# Antibody substitutions against a Listeria peroxiredoxin

The target is an OsmC-subfamily peroxiredoxin from Listeria fleischmannii.

Target sequence: MHLKKVGEKIELQHETGNWPLIKEEGFSPVQITVAAVAACSAYVYAKLLDKKRIPYEDLDVDVSYEQDLEQAVHVIKKIDVNFQVKVAKEYQEKAEKAVHLVKNGCPVARSMHPDIQITEHVTFL

Starting antibody Fv, with its heavy chain (HC) and light chain (LC) each numbered sequentially: VH: EVQLVQSGAEVKKPGSSVKVSCKASGYTFIDSYMHWVRQAPGQGLEWIGEIEVEDGDTKYNQKFKDRATLTVDKSTSTAYMELSSLRSEDTAVYYCARRDLGGEVEGFDVWGQGTLVTVSS VL: DIQMTQSPSSVSASVGDRVTITCKASQSIRDGLAWYQQKPGKSPKLLIYKVGNLASGVPSRFSDSGSGTDFTLTISSLQPEDFATYFCQQGFGDPLTFGGGTKVEIK

All structures and binding outcomes here come from computation, and none has been measured.

## 1. HC G102->L

Does HC G102->L help or harm predicted binding, with the starting design as the reference?

It helps. The glycine, in CDR-H3, only grazes target K51 and G105, whereas leucine rests against target N104. Neighbouring HC L101 stops packing against target K51. A side chain here probably covers surface that glycine leaves open. This candidate becomes the reference.

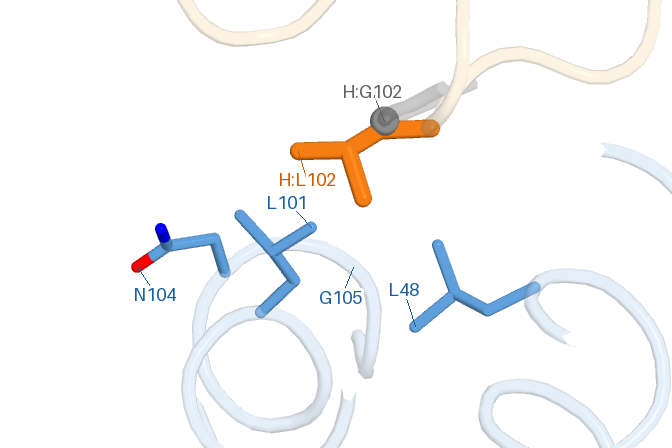
HC G102->L, with the old residue gray, the new one orange and target L48, L101, N104 and G105 blue. These views use one predicted model apiece and draw its polar contacts as dashes; the description keeps to bonds found in a majority of the models.

## 2. HC G103->Q

Does modelled binding rise after HC G103->Q?

No, it stays about flat. This CDR-H3 residue hydrogen-bonds to target K51 through its backbone, which glutamine can do as well as glycine. HC L101 regains its packing against target K51, without evident benefit. The reference keeps its glycine.

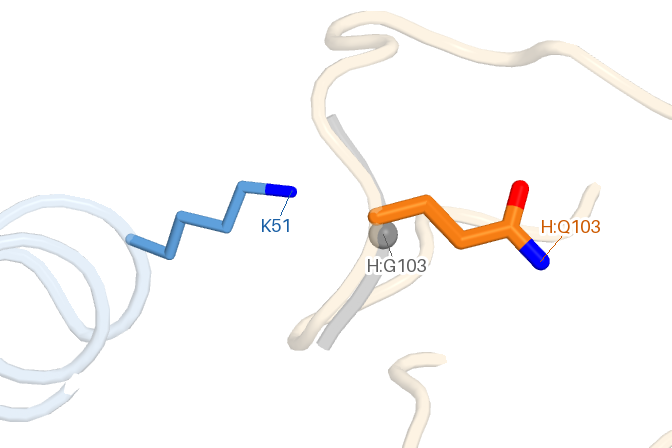
HC G103->Q beside target K51.

## 3. HC R99->L

Which is predicted to bind more strongly, HC R99->L or the reference?

The candidate appears far stronger. The CDR-H3 arginine hydrogen-bonds to the backbone of target K51, but also holds a positive charge close to target R53. Leucine gives up that bond and lies against K51 instead. Elsewhere, HC Y33 gains a hydrogen bond to target K94, HC L101 meets target K51, and HC L102 meets target L101.

Relief from repulsion, together with closer packing, probably outweighs the lost bond. The substitution is carried forward.

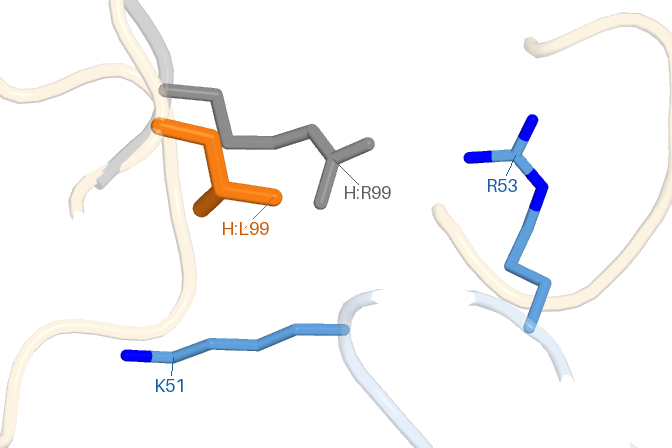
HC R99->L with target K51 and R53.

## 4. HC D31->M

How does predicted affinity change with HC D31->M?

It falls. The aspartate in CDR-H1 hardly reaches target L101, while methionine settles against it. However, HC L102 loses its own contact with that leucine, and the salt bridge between HC E104 and target K47 disappears. The new hydrophobic contact may cost more than it adds, and the reference stands.

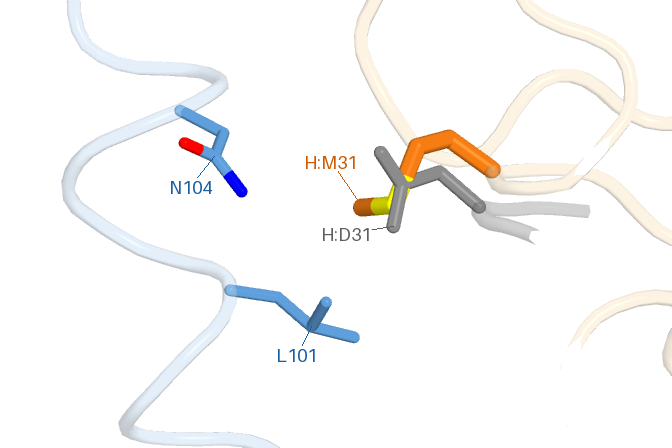
HC D31->M near target L101 and N104.

## 5. LC G32->F and LC D94->E

Do LC G32->F and LC D94->E together improve predicted binding?

Yes, they do. In CDR-L1, glycine has no lasting target contact, while phenylalanine leans on target D50. In CDR-L3, the longer glutamate keeps aspartate's salt bridge to target R53 and also packs against it. HC D31 now touches target L101 as well.

Both substitutions plausibly enlarge the interface, but their contributions cannot be separated. Both enter the reference.

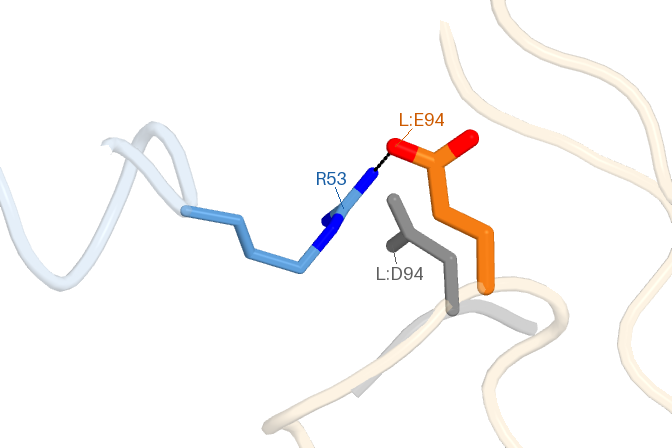
LC D94->E beside target R53.

## 6. HC Y33->W

Is HC Y33->W expected to help or harm binding?

It harms predicted binding greatly. The CDR-H1 tyrosine sits against target K52 and hydrogen-bonds to target K94. Tryptophan contacts target K51 and K52 but loses that bond. Also gone are the HC E52 salt bridge to target K94 and the packing of HC D31 on target L101 and HC L99 on target K51.

A new backbone hydrogen bond from HC L101 to target K51 and contact between HC L102 and target G105 do not compensate. The larger ring may displace its neighbours. Tyrosine stays.

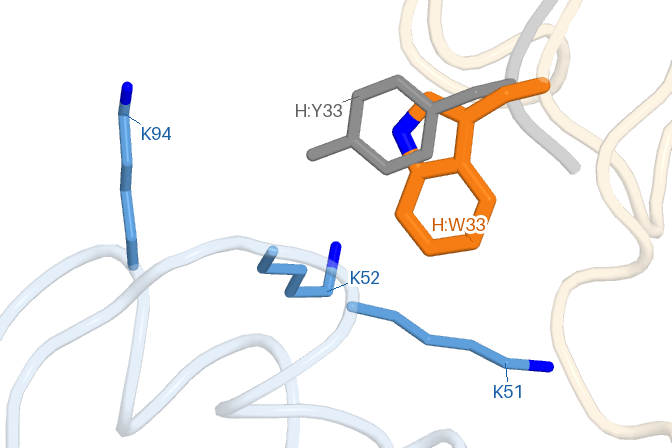
HC Y33->W among target K51, K52 and K94.

## 7. HC Y33->I and LC G91->L

Does computed binding rise with HC Y33->I plus LC G91->L?

No, it stays roughly level. Isoleucine gives up tyrosine's contacts with target K52 and K94 and merely brushes K51. LC position 91, in CDR-L3, skims target R53 before and after. HC K59 gains a hydrogen bond to the target K52 backbone and HC L102 reaches target G105, while HC D31 and HC L101 leave target L101.

Gains may offset losses, so the tyrosine seems replaceable in this combination. The reference is unchanged.

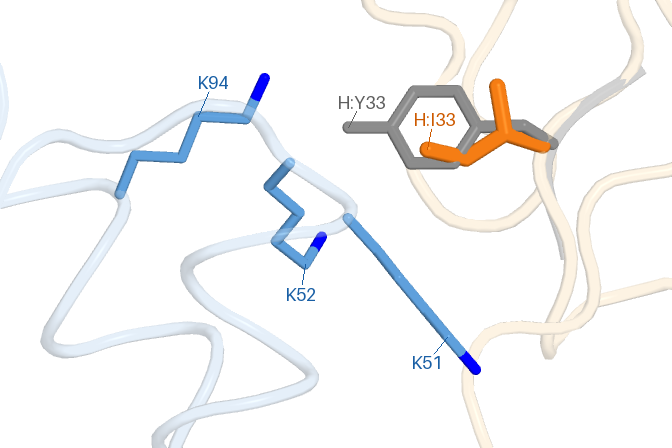
HC Y33->I with target K51, K52 and K94.

## 8. HC E106->T and LC L96->D

Which has the stronger modelled binding, the reference or the candidate with HC E106->T and LC L96->D?

The reference does, by a wide margin. In CDR-H3, threonine removes a negative charge near target D50 and keeps contact with target K51, but not K47. In CDR-L3, aspartate replaces leucine's packing against target R53 with a salt bridge.

Meanwhile, LC E94 loses its bridge to target R53, LC K50 loses its bridge to target D50, and HC L101 parts from target L101. Another acid may simply compete for the arginine, though either substitution could be responsible. Neither is kept.

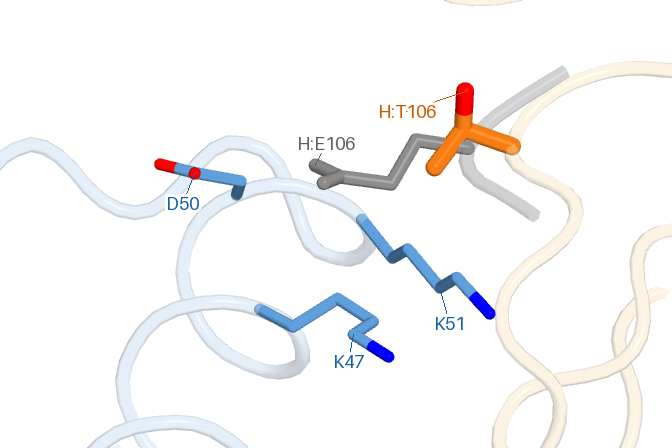
HC E106->T near target K47, D50 and K51.

## 9. HC L102->Y

What happens to predicted affinity with HC L102->Y?

It falls sharply. Leucine rests on target N104, while tyrosine hydrogen-bonds to it and also spreads over target L48, L101 and G105. HC L101 gains a backbone hydrogen bond to target K51. Yet HC Y33 switches its hydrogen bond from target K94 to K52, HC E52 loses target K94, and HC D31 loses target L101.

The bulky ring may win local contacts by shifting the other HC loops. The reference retains leucine.

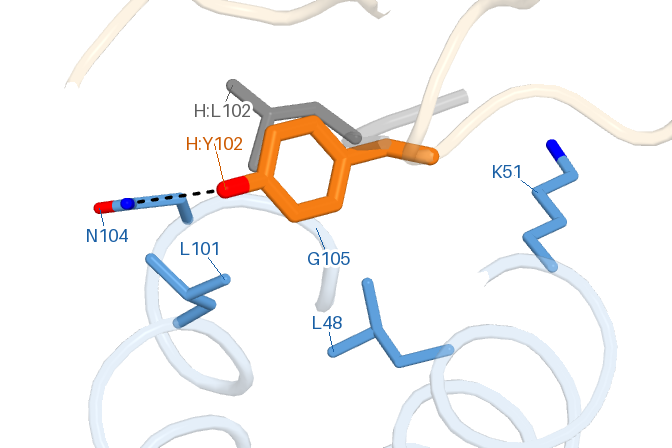
HC L102->Y with target L48, K51, L101, N104 and G105.

## 10. LC A55->Q

Is LC A55->Q an improvement in computed binding?

No, it is neither better nor worse. Neither residue makes a persistent target contact from this CDR-L2 position, which probably explains the indifference. Alanine stays.

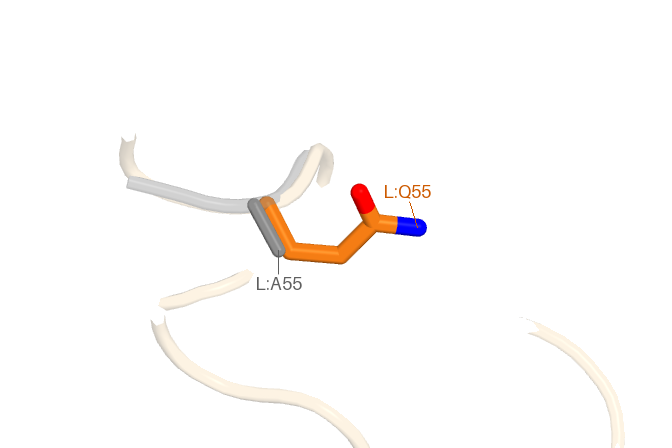
LC A55->Q, with no target residue close enough to draw.

## 11. HC E54->D

Does HC E54->D help or harm modelled binding?

Neither, really. The CDR-H2 glutamate hydrogen-bonds to target H100, while the shorter aspartate finds no stable partner. The HC E52 salt bridge to target K94 also goes. Both interactions seem dispensable here, so losing that bridge is unlikely by itself to explain candidates 6 and 9. The reference stands.

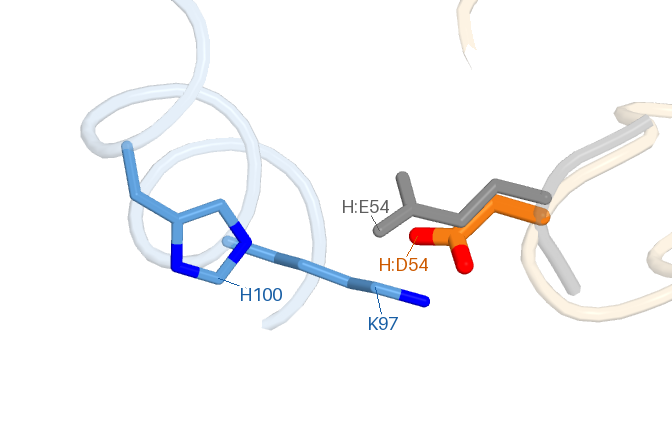
HC E54->D near target K97 and H100.

## 12. LC G91->E and LC E94->D

Is binding predicted to rise after LC G91->E and LC E94->D?

No, it stays about flat. Glutamate at LC 91 scarcely touches target R53, like the glycine before it. Aspartate at LC 94 keeps the salt bridge to R53 but loses the packing, and HC D31 slips off target L101. Charge may matter more than length at LC 94, although the paired substitution clouds that inference. Neither is carried forward.

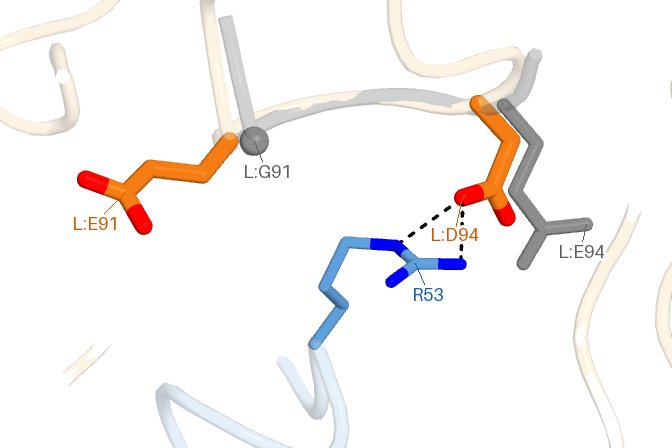
LC E94->D and LC G91->E around target R53.

## 13. HC G103->Q and LC F32->R

How does HC G103->Q with LC F32->R rank against the reference?

The reference is predicted to bind more strongly. Glutamine preserves the backbone hydrogen bond to target K51. Arginine lies against target D50, as phenylalanine does, and adds a salt bridge. HC L102 gains target G105, but HC E52 loses target K94, and HC D31 and HC L101 lose target L101.

Because the glutamine alone is neutral in candidate 2, on an earlier reference, suspicion falls on the arginine. Its charge may suit this lysine-rich surface poorly. The pair is dropped.

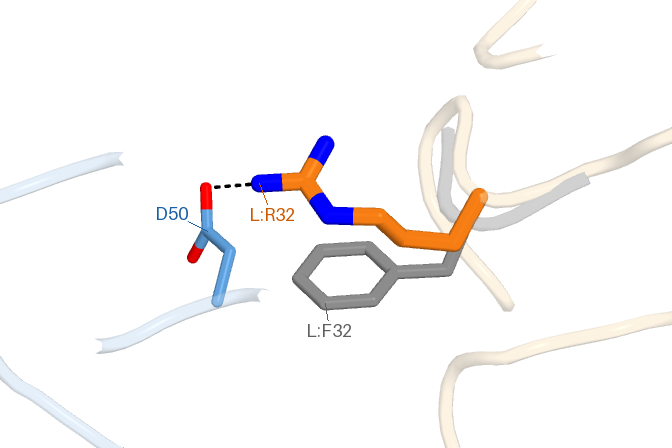
LC F32->R beside target D50.

## 14. HC E52->R and HC E106->H

How does predicted affinity respond to HC E52->R with HC E106->H?

It drops steeply. In CDR-H2, glutamate forms salt bridges with target K52 and K94, whereas arginine loses them and brings a like charge near K52. Histidine at HC 106 removes the acid near target D50 and contacts D50 and K51 instead of K47 and K51. HC Y33 loses its bond to target K94, HC D31 and HC L101 leave target L101, and HC L102 gains target G105.

The charge reversal is a plausible cause, though it is not tested alone. The reference is retained.

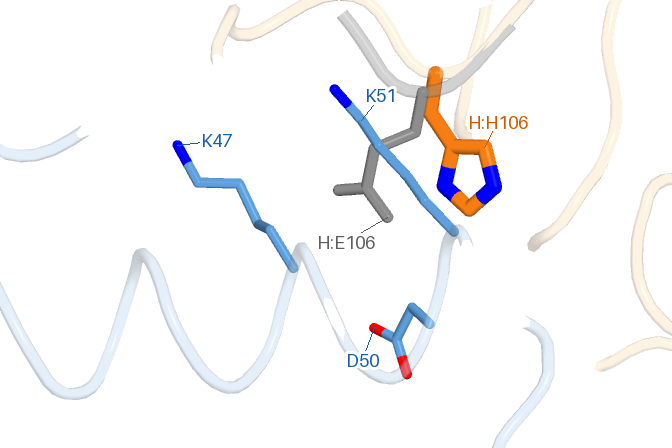
HC E106->H with target K47, D50 and K51.

## 15. HC Y33->F and LC L96->V

Do HC Y33->F and LC L96->V improve modelled binding?

No, they weaken it. Phenylalanine still rests on target K52 but lacks the hydroxyl that bonds to target K94. Valine, shorter than leucine, barely reaches target R53, and LC E94 also stops packing against that arginine. Either trimmed side chain could account for the decline, and neither is adopted.

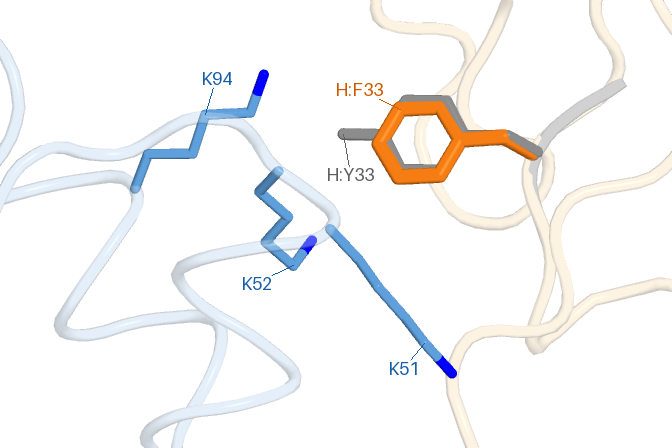
HC Y33->F near target K51, K52 and K94.

## 16. HC E50->D

Does HC E50->D help or harm predicted binding?

It makes little difference. Either acid forms a salt bridge from CDR-H2 to target R53. With aspartate, HC K59 no longer sits near the like charges of target R53 and K94, but LC L96 loses its packing against R53. These effects may cancel, and the reference stays.

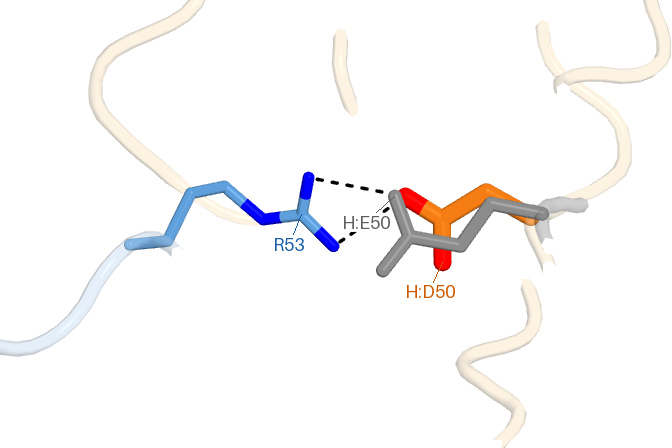
HC E50->D beside target R53.

## The best design and what the target favors

Candidate 5 is the best overall, carrying HC R99->L, HC G102->L, LC G32->F and LC D94->E. Its interface is modelled with confidence, and its predicted binding is far better than that of the start.

Final sequence: VH: EVQLVQSGAEVKKPGSSVKVSCKASGYTFIDSYMHWVRQAPGQGLEWIGEIEVEDGDTKYNQKFKDRATLTVDKSTSTAYMELSSLRSEDTAVYYCARLDLLGEVEGFDVWGQGTLVTVSS VL: DIQMTQSPSSVSASVGDRVTITCKASQSIRDFLAWYQQKPGKSPKLLIYKVGNLASGVPSRFSDSGSGTDFTLTISSLQPEDFATYFCQQGFGEPLTFGGGTKVEIK

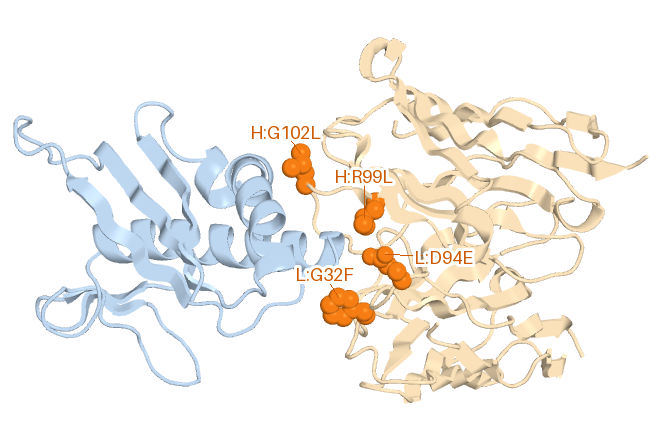
The final complex, with the target pale blue, the binder pale orange and side chains that differ from the start as orange spheres.

The predictions favor acids facing the target's positive charges: HC E50 and LC E94 at target R53, HC E52 at target K52 and K94, HC D57 at target K94, and HC E104 at target K47. LC K50 supplies the opposite pairing with target D50.

They also favor leucines at HC 99, 101 and 102, which cover target L48, K51, K52, L101 and N104 while the CDR-H3 backbone hydrogen-bonds to K51. Tyrosine at HC 33, phenylalanine at LC 32 and leucine at LC 96 complete the packing, though the evidence for them comes mostly from paired substitutions.

They disfavor arginine at HC 99, and possibly at HC 52 and LC 32, as well as tryptophan at HC 33 and tyrosine at HC 102. An added contact is best judged together with what the rest of the interface loses.